Client: My target is DhaM, the phosphoryl donor subunit of Enterococcus dihydroxyacetone kinase, and my binder is a nanobody.

Target: MNGILLVSHSKKITDGLKEMIEEMIGTDSKASIYSLGGMEDGRLGTSATKILDGIQECKDFRNIFIFCDIGSAVLSAEVAIEMASEELLKKIMLIDAPLVEGAFTVSVQASVMNSKEDILKDILSYY

Starting nanobody: QVQLVESGGGVVQTGDSLMLSCTVSGHISSYYIDGWFRQTPRKQREFVAAIRSKGGPTIYGNSVKGRFTVSRDNAKNMVYLRMNSLKPEDTAVYFCAVYGRKKERGVRHGRETYWGQGTQVTVSS

The two are predicted to dock like this:
Amino acid sequence: MNGILLVSHSKKITDGLKEMIEEMIGTDSKASIYSLGGMEDGRLGTSATKILDGIQECKDFRNIFIFCDIGSAVLSAEVAIEMASEELLKKIMLIDAPLVEGAFTVSVQASVMNSKEDILKDILSYY
Amino acid sequence: QVQLVESGGGVVQTGDSLMLSCTVSGHISSYYIDGWFRQTPRKQREFVAAIRSKGGPTIYGNSVKGRFTVSRDNAKNMVYLRMNSLKPEDTAVYFCAVYGRKKERGVRHGRETYWGQGTQVTVSS
């Protein structure tokens, strides 16, 4: 299993992106998509606690890929990663790719692959 | 080597203000984040505030947003936490931390974290 964590100031953005990705890859794939945008109560903003909870839901996964839009979303993700256990850190990759394009590309590969090197091949060649 | 020393803790009354400082010595590379965390005996370490070491946006924990302000003085390599409208539930040991991770071709992974020893803040009712 691979975790795909979507972070933005807007819950609606990450909910919509999750739905679009799941239409493409299905919900019974190797990739699990997590909508982590917005605050805990759904208001605009970012929450490091919400992101950390998403990371912890993926504790038994092989890889955890995090995608952010910009600005304080990246900072919130970085704080959440700092709060994560040492064991989880080995699995976490924060990807400096555009949220929509990056999450789609990685989700397609992660839906059928286990190796982070194979999953990230297209992203690494692009950047 | 990087070393962090907190100061400014103490005993104050509900409603008071207090400023914590963190002196950061040593060289810190790009992508480091300066953060404040707090710990009580019965709870896991709680995130308080963070700011990037080169400047940029700040973020706050839900319980302190609107009351606390994190800032830094890049010339002195110091990080500050101004705490206003203190409540008894803010009583904790406050830790300064700096951290970053390796970045390879747009992928950030791992981490390198430095923690201070902590400074006690006690808020009386």

What is the site like?

Consultant: It centres on the target's helical stretch from G71 to M83, with the strand I92 to I95, nearby D96 and the C-terminal end, mixing acidic and hydrophobic side chains. Numbering is sequential along each chain, without an antibody scheme. All structures and outcomes here are computed predictions, not measurements.

Client: What does I33K in CDR1 do?

Consultant: It is predicted to be deleterious, so the starting design stays. Neither version is placed reliably on the target, so contacts cannot explain why.

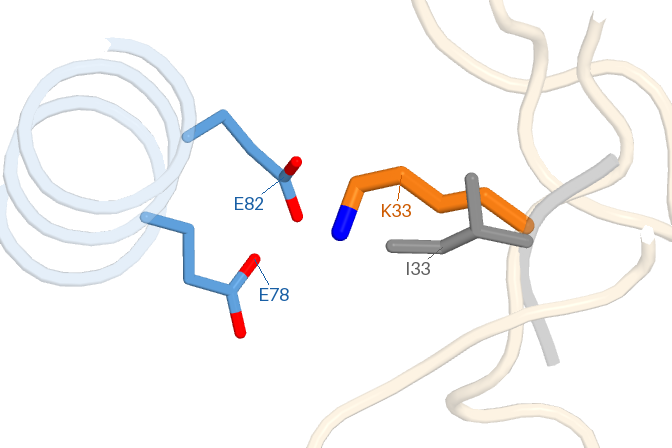
I33K near target E78 and E82, with the old side chain gray, the new one orange and target residues blue. Dashes in these pictures mark polar contacts in a single prediction; the text goes by what most predictions agree on, which may be fewer bonds.

Client: And Y99L in CDR3?

Consultant: Predicted binding is stronger, making this mutant the best design so far. The nanobody now has a credible placement, with L99 against target E82. What the tyrosine does there is too uncertain for comparison.

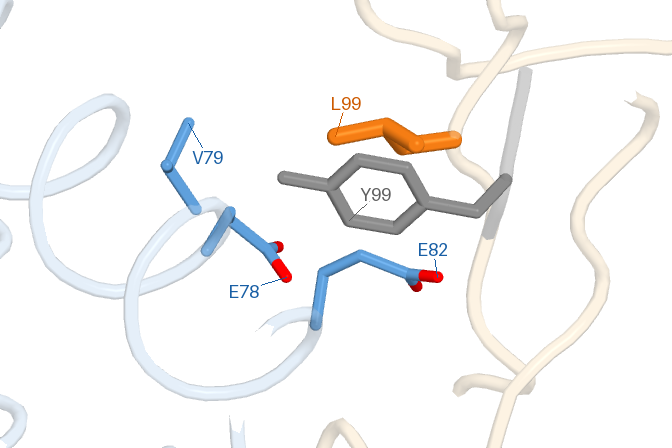
Y99L beside target E78, V79 and E82.

Client: What about L99F at the same position?

Consultant: That is predicted to be beneficial, and it is kept. F99 retains the contact with target E82 and also reaches V79, suggesting that a ring without tyrosine's hydroxyl suits this surface. Binder R101 gains a salt bridge to target E82, while binder R111 loses one.

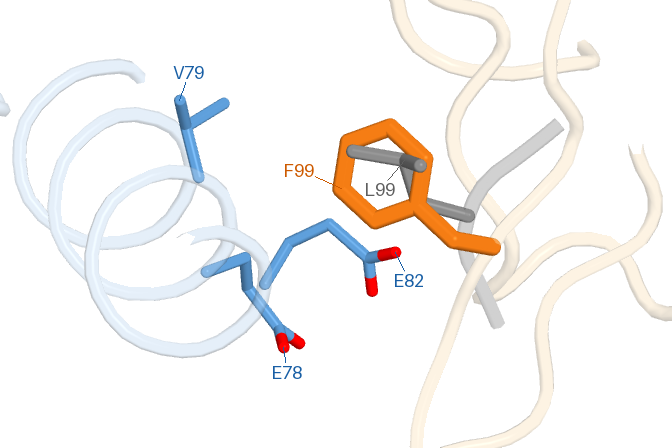
L99F beside target E78, V79 and E82.

Client: How does G110Q in CDR3 fare?

Consultant: Predicted binding is weaker, so glycine stays. G110 grazes target L89, whereas glutamine finds no lasting partner. Binder R101 loses its bonds to target E82 and the E78 backbone, so the cost may lie elsewhere in the loop.

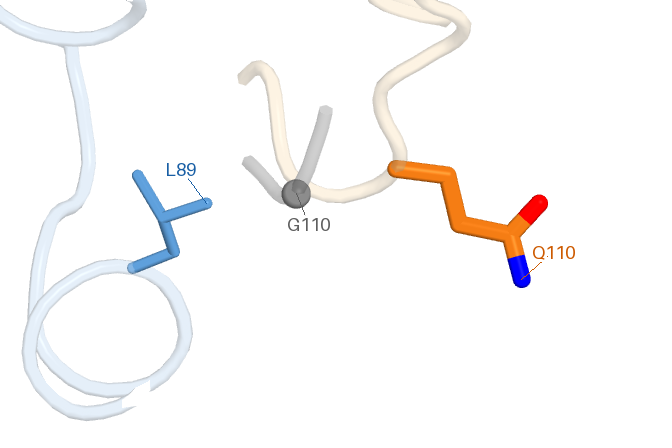
G110Q near target L89.

Client: And K103Y with G110W, both in CDR3?

Consultant: The pair is predicted to be very harmful and is dropped. Binder K103's salt bridge to target D96 gives way to a tyrosine hydrogen bond with E78, and the tryptophan only brushes the target despite its bulk. Losing the charge pair may matter, but neither change is isolated.

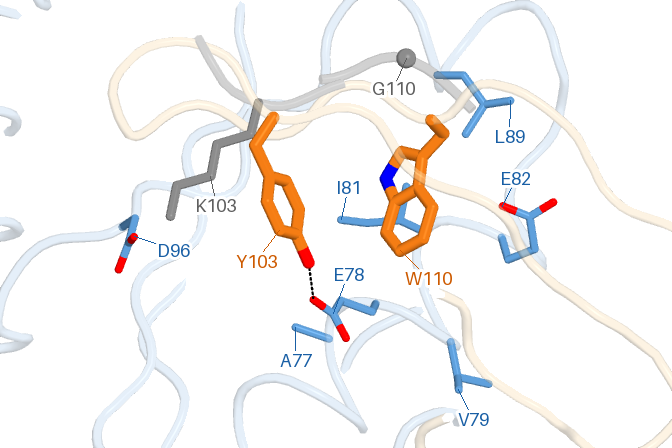
K103Y and G110W with target E78, I81, E82, L89 and D96.

Client: What about G110P alone?

Consultant: It is predicted to be neutral and is not adopted. Proline adds glancing contacts with target I81 and E82 to glycine's with L89. Binder R52 gains a salt bridge to target E78 while binder F99 loses target V79, so gains and losses may cancel.

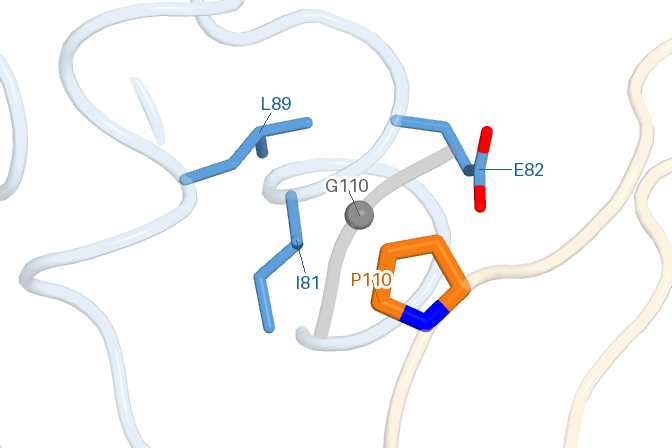
G110P near target I81, E82 and L89.

Client: What happens with R108K and R111L in CDR3?

Consultant: This mutant is far less likely to bind, by the model, so both arginines stay. K108 keeps the salt bridge to target E78 but loses the one to D96 and the backbone hydrogen bond with L94. Binder R111 bonds to target E86 and the backbone of E82 and A84, whereas leucine holds nothing steadily. Arginine's ability to engage several partners probably matters at one or both positions.

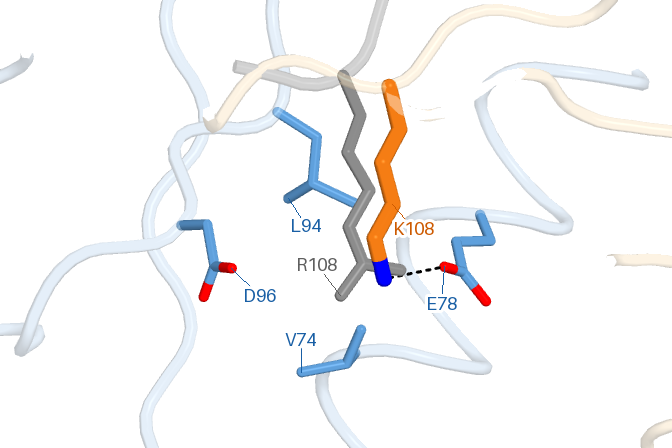
R108K among target V74, E78, L94 and D96.

Client: And R105F in the same loop?

Consultant: It is predicted to be deleterious and is set aside. The arginine skims target L124 and Y127, and phenylalanine skims only L124. The ring apparently gains no useful packing, and binder R101 loses its salt bridge to target E82.

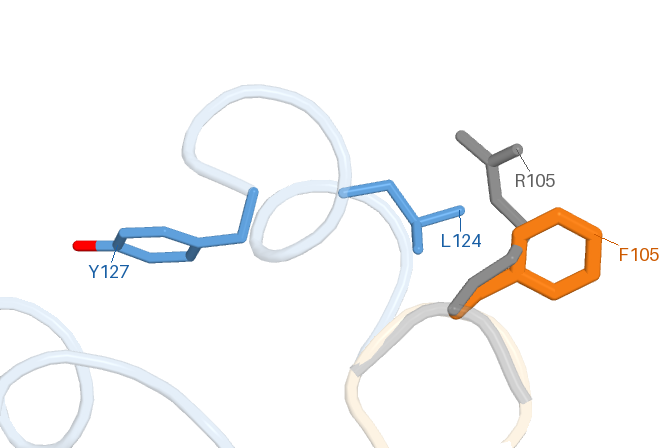
R105F near target L124 and Y127.

Client: What does A50L in CDR2 do?

Consultant: Predicted binding is much weaker, so alanine stays. A50 lightly touches target L75 and V79, and with leucine the nanobody has no reliable placement. There may be too little room for a larger side chain.

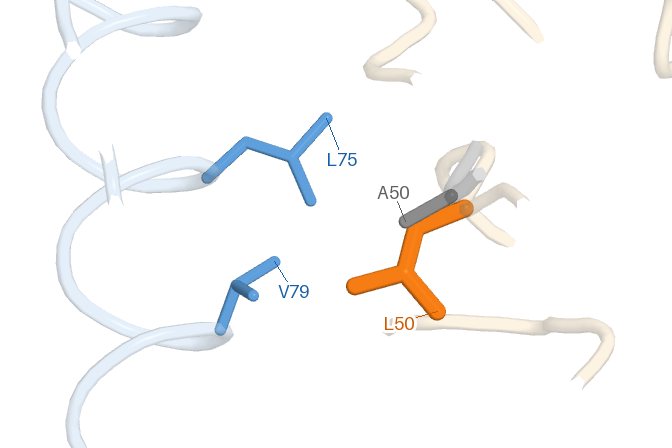
A50L facing target L75 and V79.

Client: How about P57I in CDR2 with G106L in CDR3?

Consultant: Together they are predicted to be helpful, and this becomes the best design so far. I57 keeps proline's contact with target S72 and adds G71. L106 keeps glycine's backbone hydrogen bond to target D96 and adds packing against I123, L124 and Y127. Covering that hydrophobic patch plausibly helps, though the credit cannot be divided.

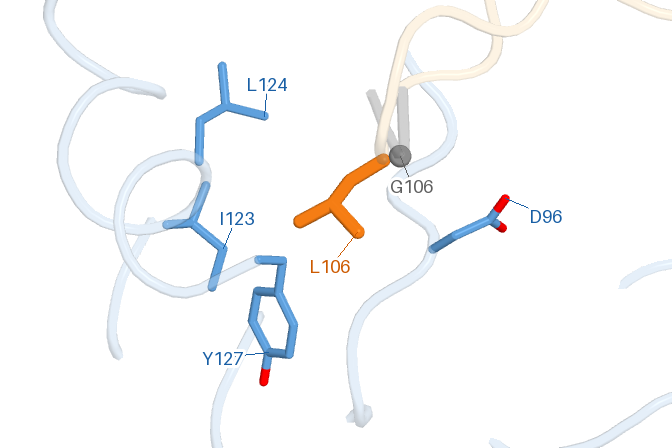
G106L with target D96, I123, L124 and Y127.

Client: And V107I with G110Q in CDR3?

Consultant: The model makes this mutant less likely to bind, so it is dropped. Binder residue 107 keeps target M93 but trades I95 for L120. Q110 now hydrogen bonds to target E82, yet binder R101 and R111 each lose a bond to the target backbone. G110Q is also unfavorable alone, so V107I may not be responsible.

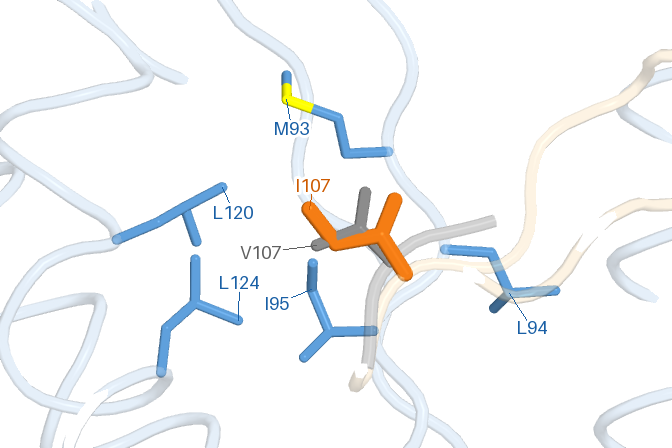
V107I near target M93, I95 and L120.

Client: What about V107Y with T113R, also in CDR3?

Consultant: They are predicted to be harmful and are not kept. The tyrosine leaves valine's partners, target M93 and I95, for I81, E82 and L94. R113 forms salt bridges with target E82 and E86, where threonine hydrogen bonds to E82. However, the nanobody shifts and its F99 loses target V79, among other losses that may outweigh those gains.

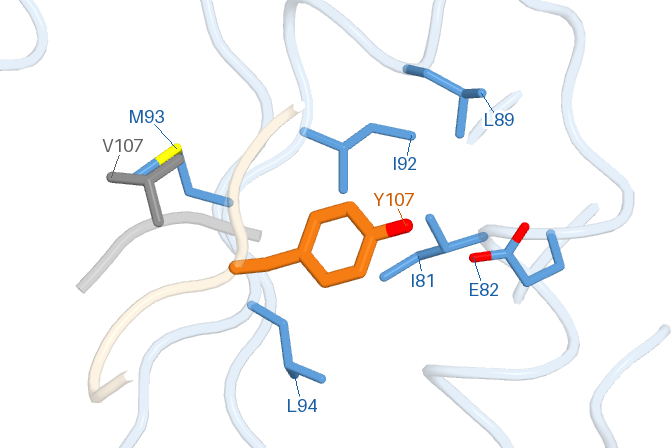
V107Y near target I81, E82, M93 and L94.

Client: And G55D in CDR2?

Consultant: It is predicted to be harmless but brings no gain, so glycine stays. Neither residue keeps contact with the target, which probably explains the indifference.

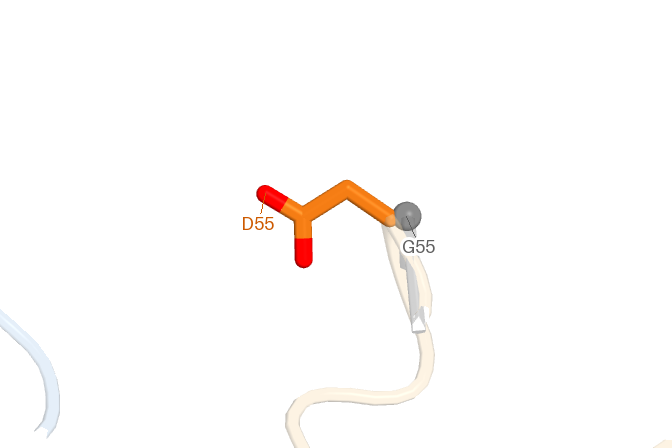
G55D, with no target residue close enough to draw.

Client: How do I59E in CDR2 and L106D in CDR3 fare?

Consultant: Predicted binding is far weaker, and both are discarded. Binder E59 still meets target L75 and S76 and adds a hydrogen bond to T46, but loses V79. Binder D106 loses all of leucine's contacts, and the nanobody moves. Placing acids against hydrophobic patches on an already acidic surface is a likely cause.

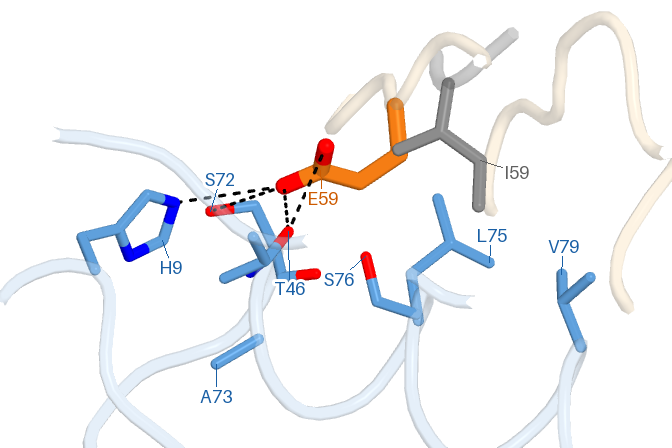
I59E among target T46, L75, S76 and V79.

Client: What about A50K in CDR2 with F99H in CDR3?

Consultant: The pair is predicted to be strongly deleterious and is rejected. Both original residues lie by target V79, and the mutant has no dependable placement. Crowding at position 50 would agree with A50L, but the more polar histidine could also contribute.

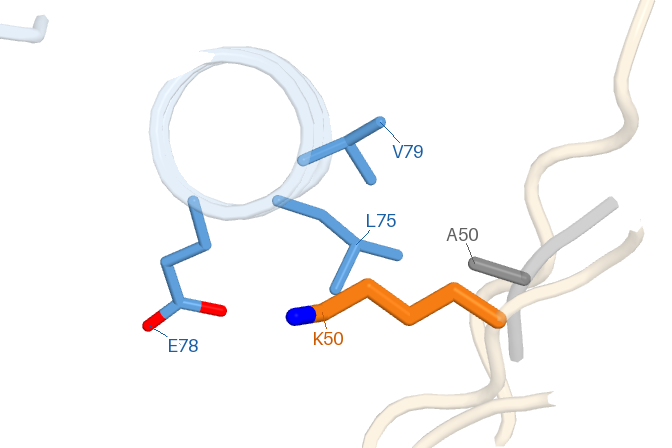
A50K near target L75, E78 and V79.

Client: And R101W with R111K in CDR3?

Consultant: Predicted binding is weaker, so neither is kept. W101 still lies against target E78 and I81 and hydrogen bonds to E78, but lacks arginine's salt bridges to E78 and E82. K111 gains a salt bridge to target E82 while losing the bond to the A84 backbone. The lysine's new pairing may not repay these losses.

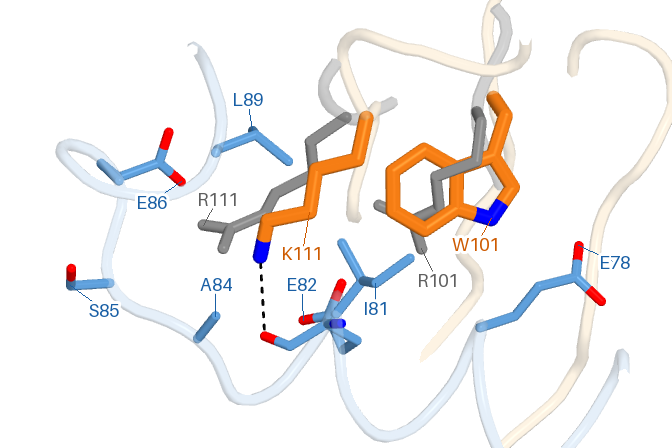
R101W and R111K with target E78, I81, E82 and A84.

Client: Which design is best overall?

Consultant: The one carrying P57I, Y99F and G106L. Its predicted binding is far stronger than the starting design's, with moderate confidence in the interface.

Final nanobody: QVQLVESGGGVVQTGDSLMLSCTVSGHISSYYIDGWFRQTPRKQREFVAAIRSKGGITIYGNSVKGRFTVSRDNAKNMVYLRMNSLKPEDTAVYFCAVFGRKKERLVRHGRETYWGQGTQVTVSS

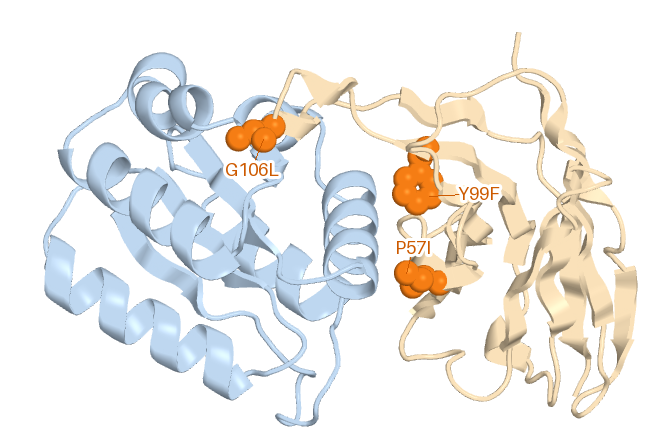
The final complex, with the target pale blue, the binder pale orange and side chains that differ from the start as orange spheres.

Client: So what does this target want from a binder?

Consultant: The predictions favor hydrophobic packing bordered by well-placed positive charges. On the target helix, that means phenylalanine at binder position 99 and nonpolar I33, I57 and I59, supported by framework F37 and F47. Binder V107 covers target M93 and I95, and binder L106 covers the C-terminal patch. Binder R101, K103 and R108 pair with the acidic group of target E78, E82 and D96, while binder R111 holds the target backbone. Much of this rests on paired changes or contacts alone, with F99 the most directly supported.

The predictions disfavor bulk at binder position 50, lysine at 33, phenylalanine at 105, glutamine at 110, acids at 59 and 106 together, and replacing the basic CDR3 residues that engage the target.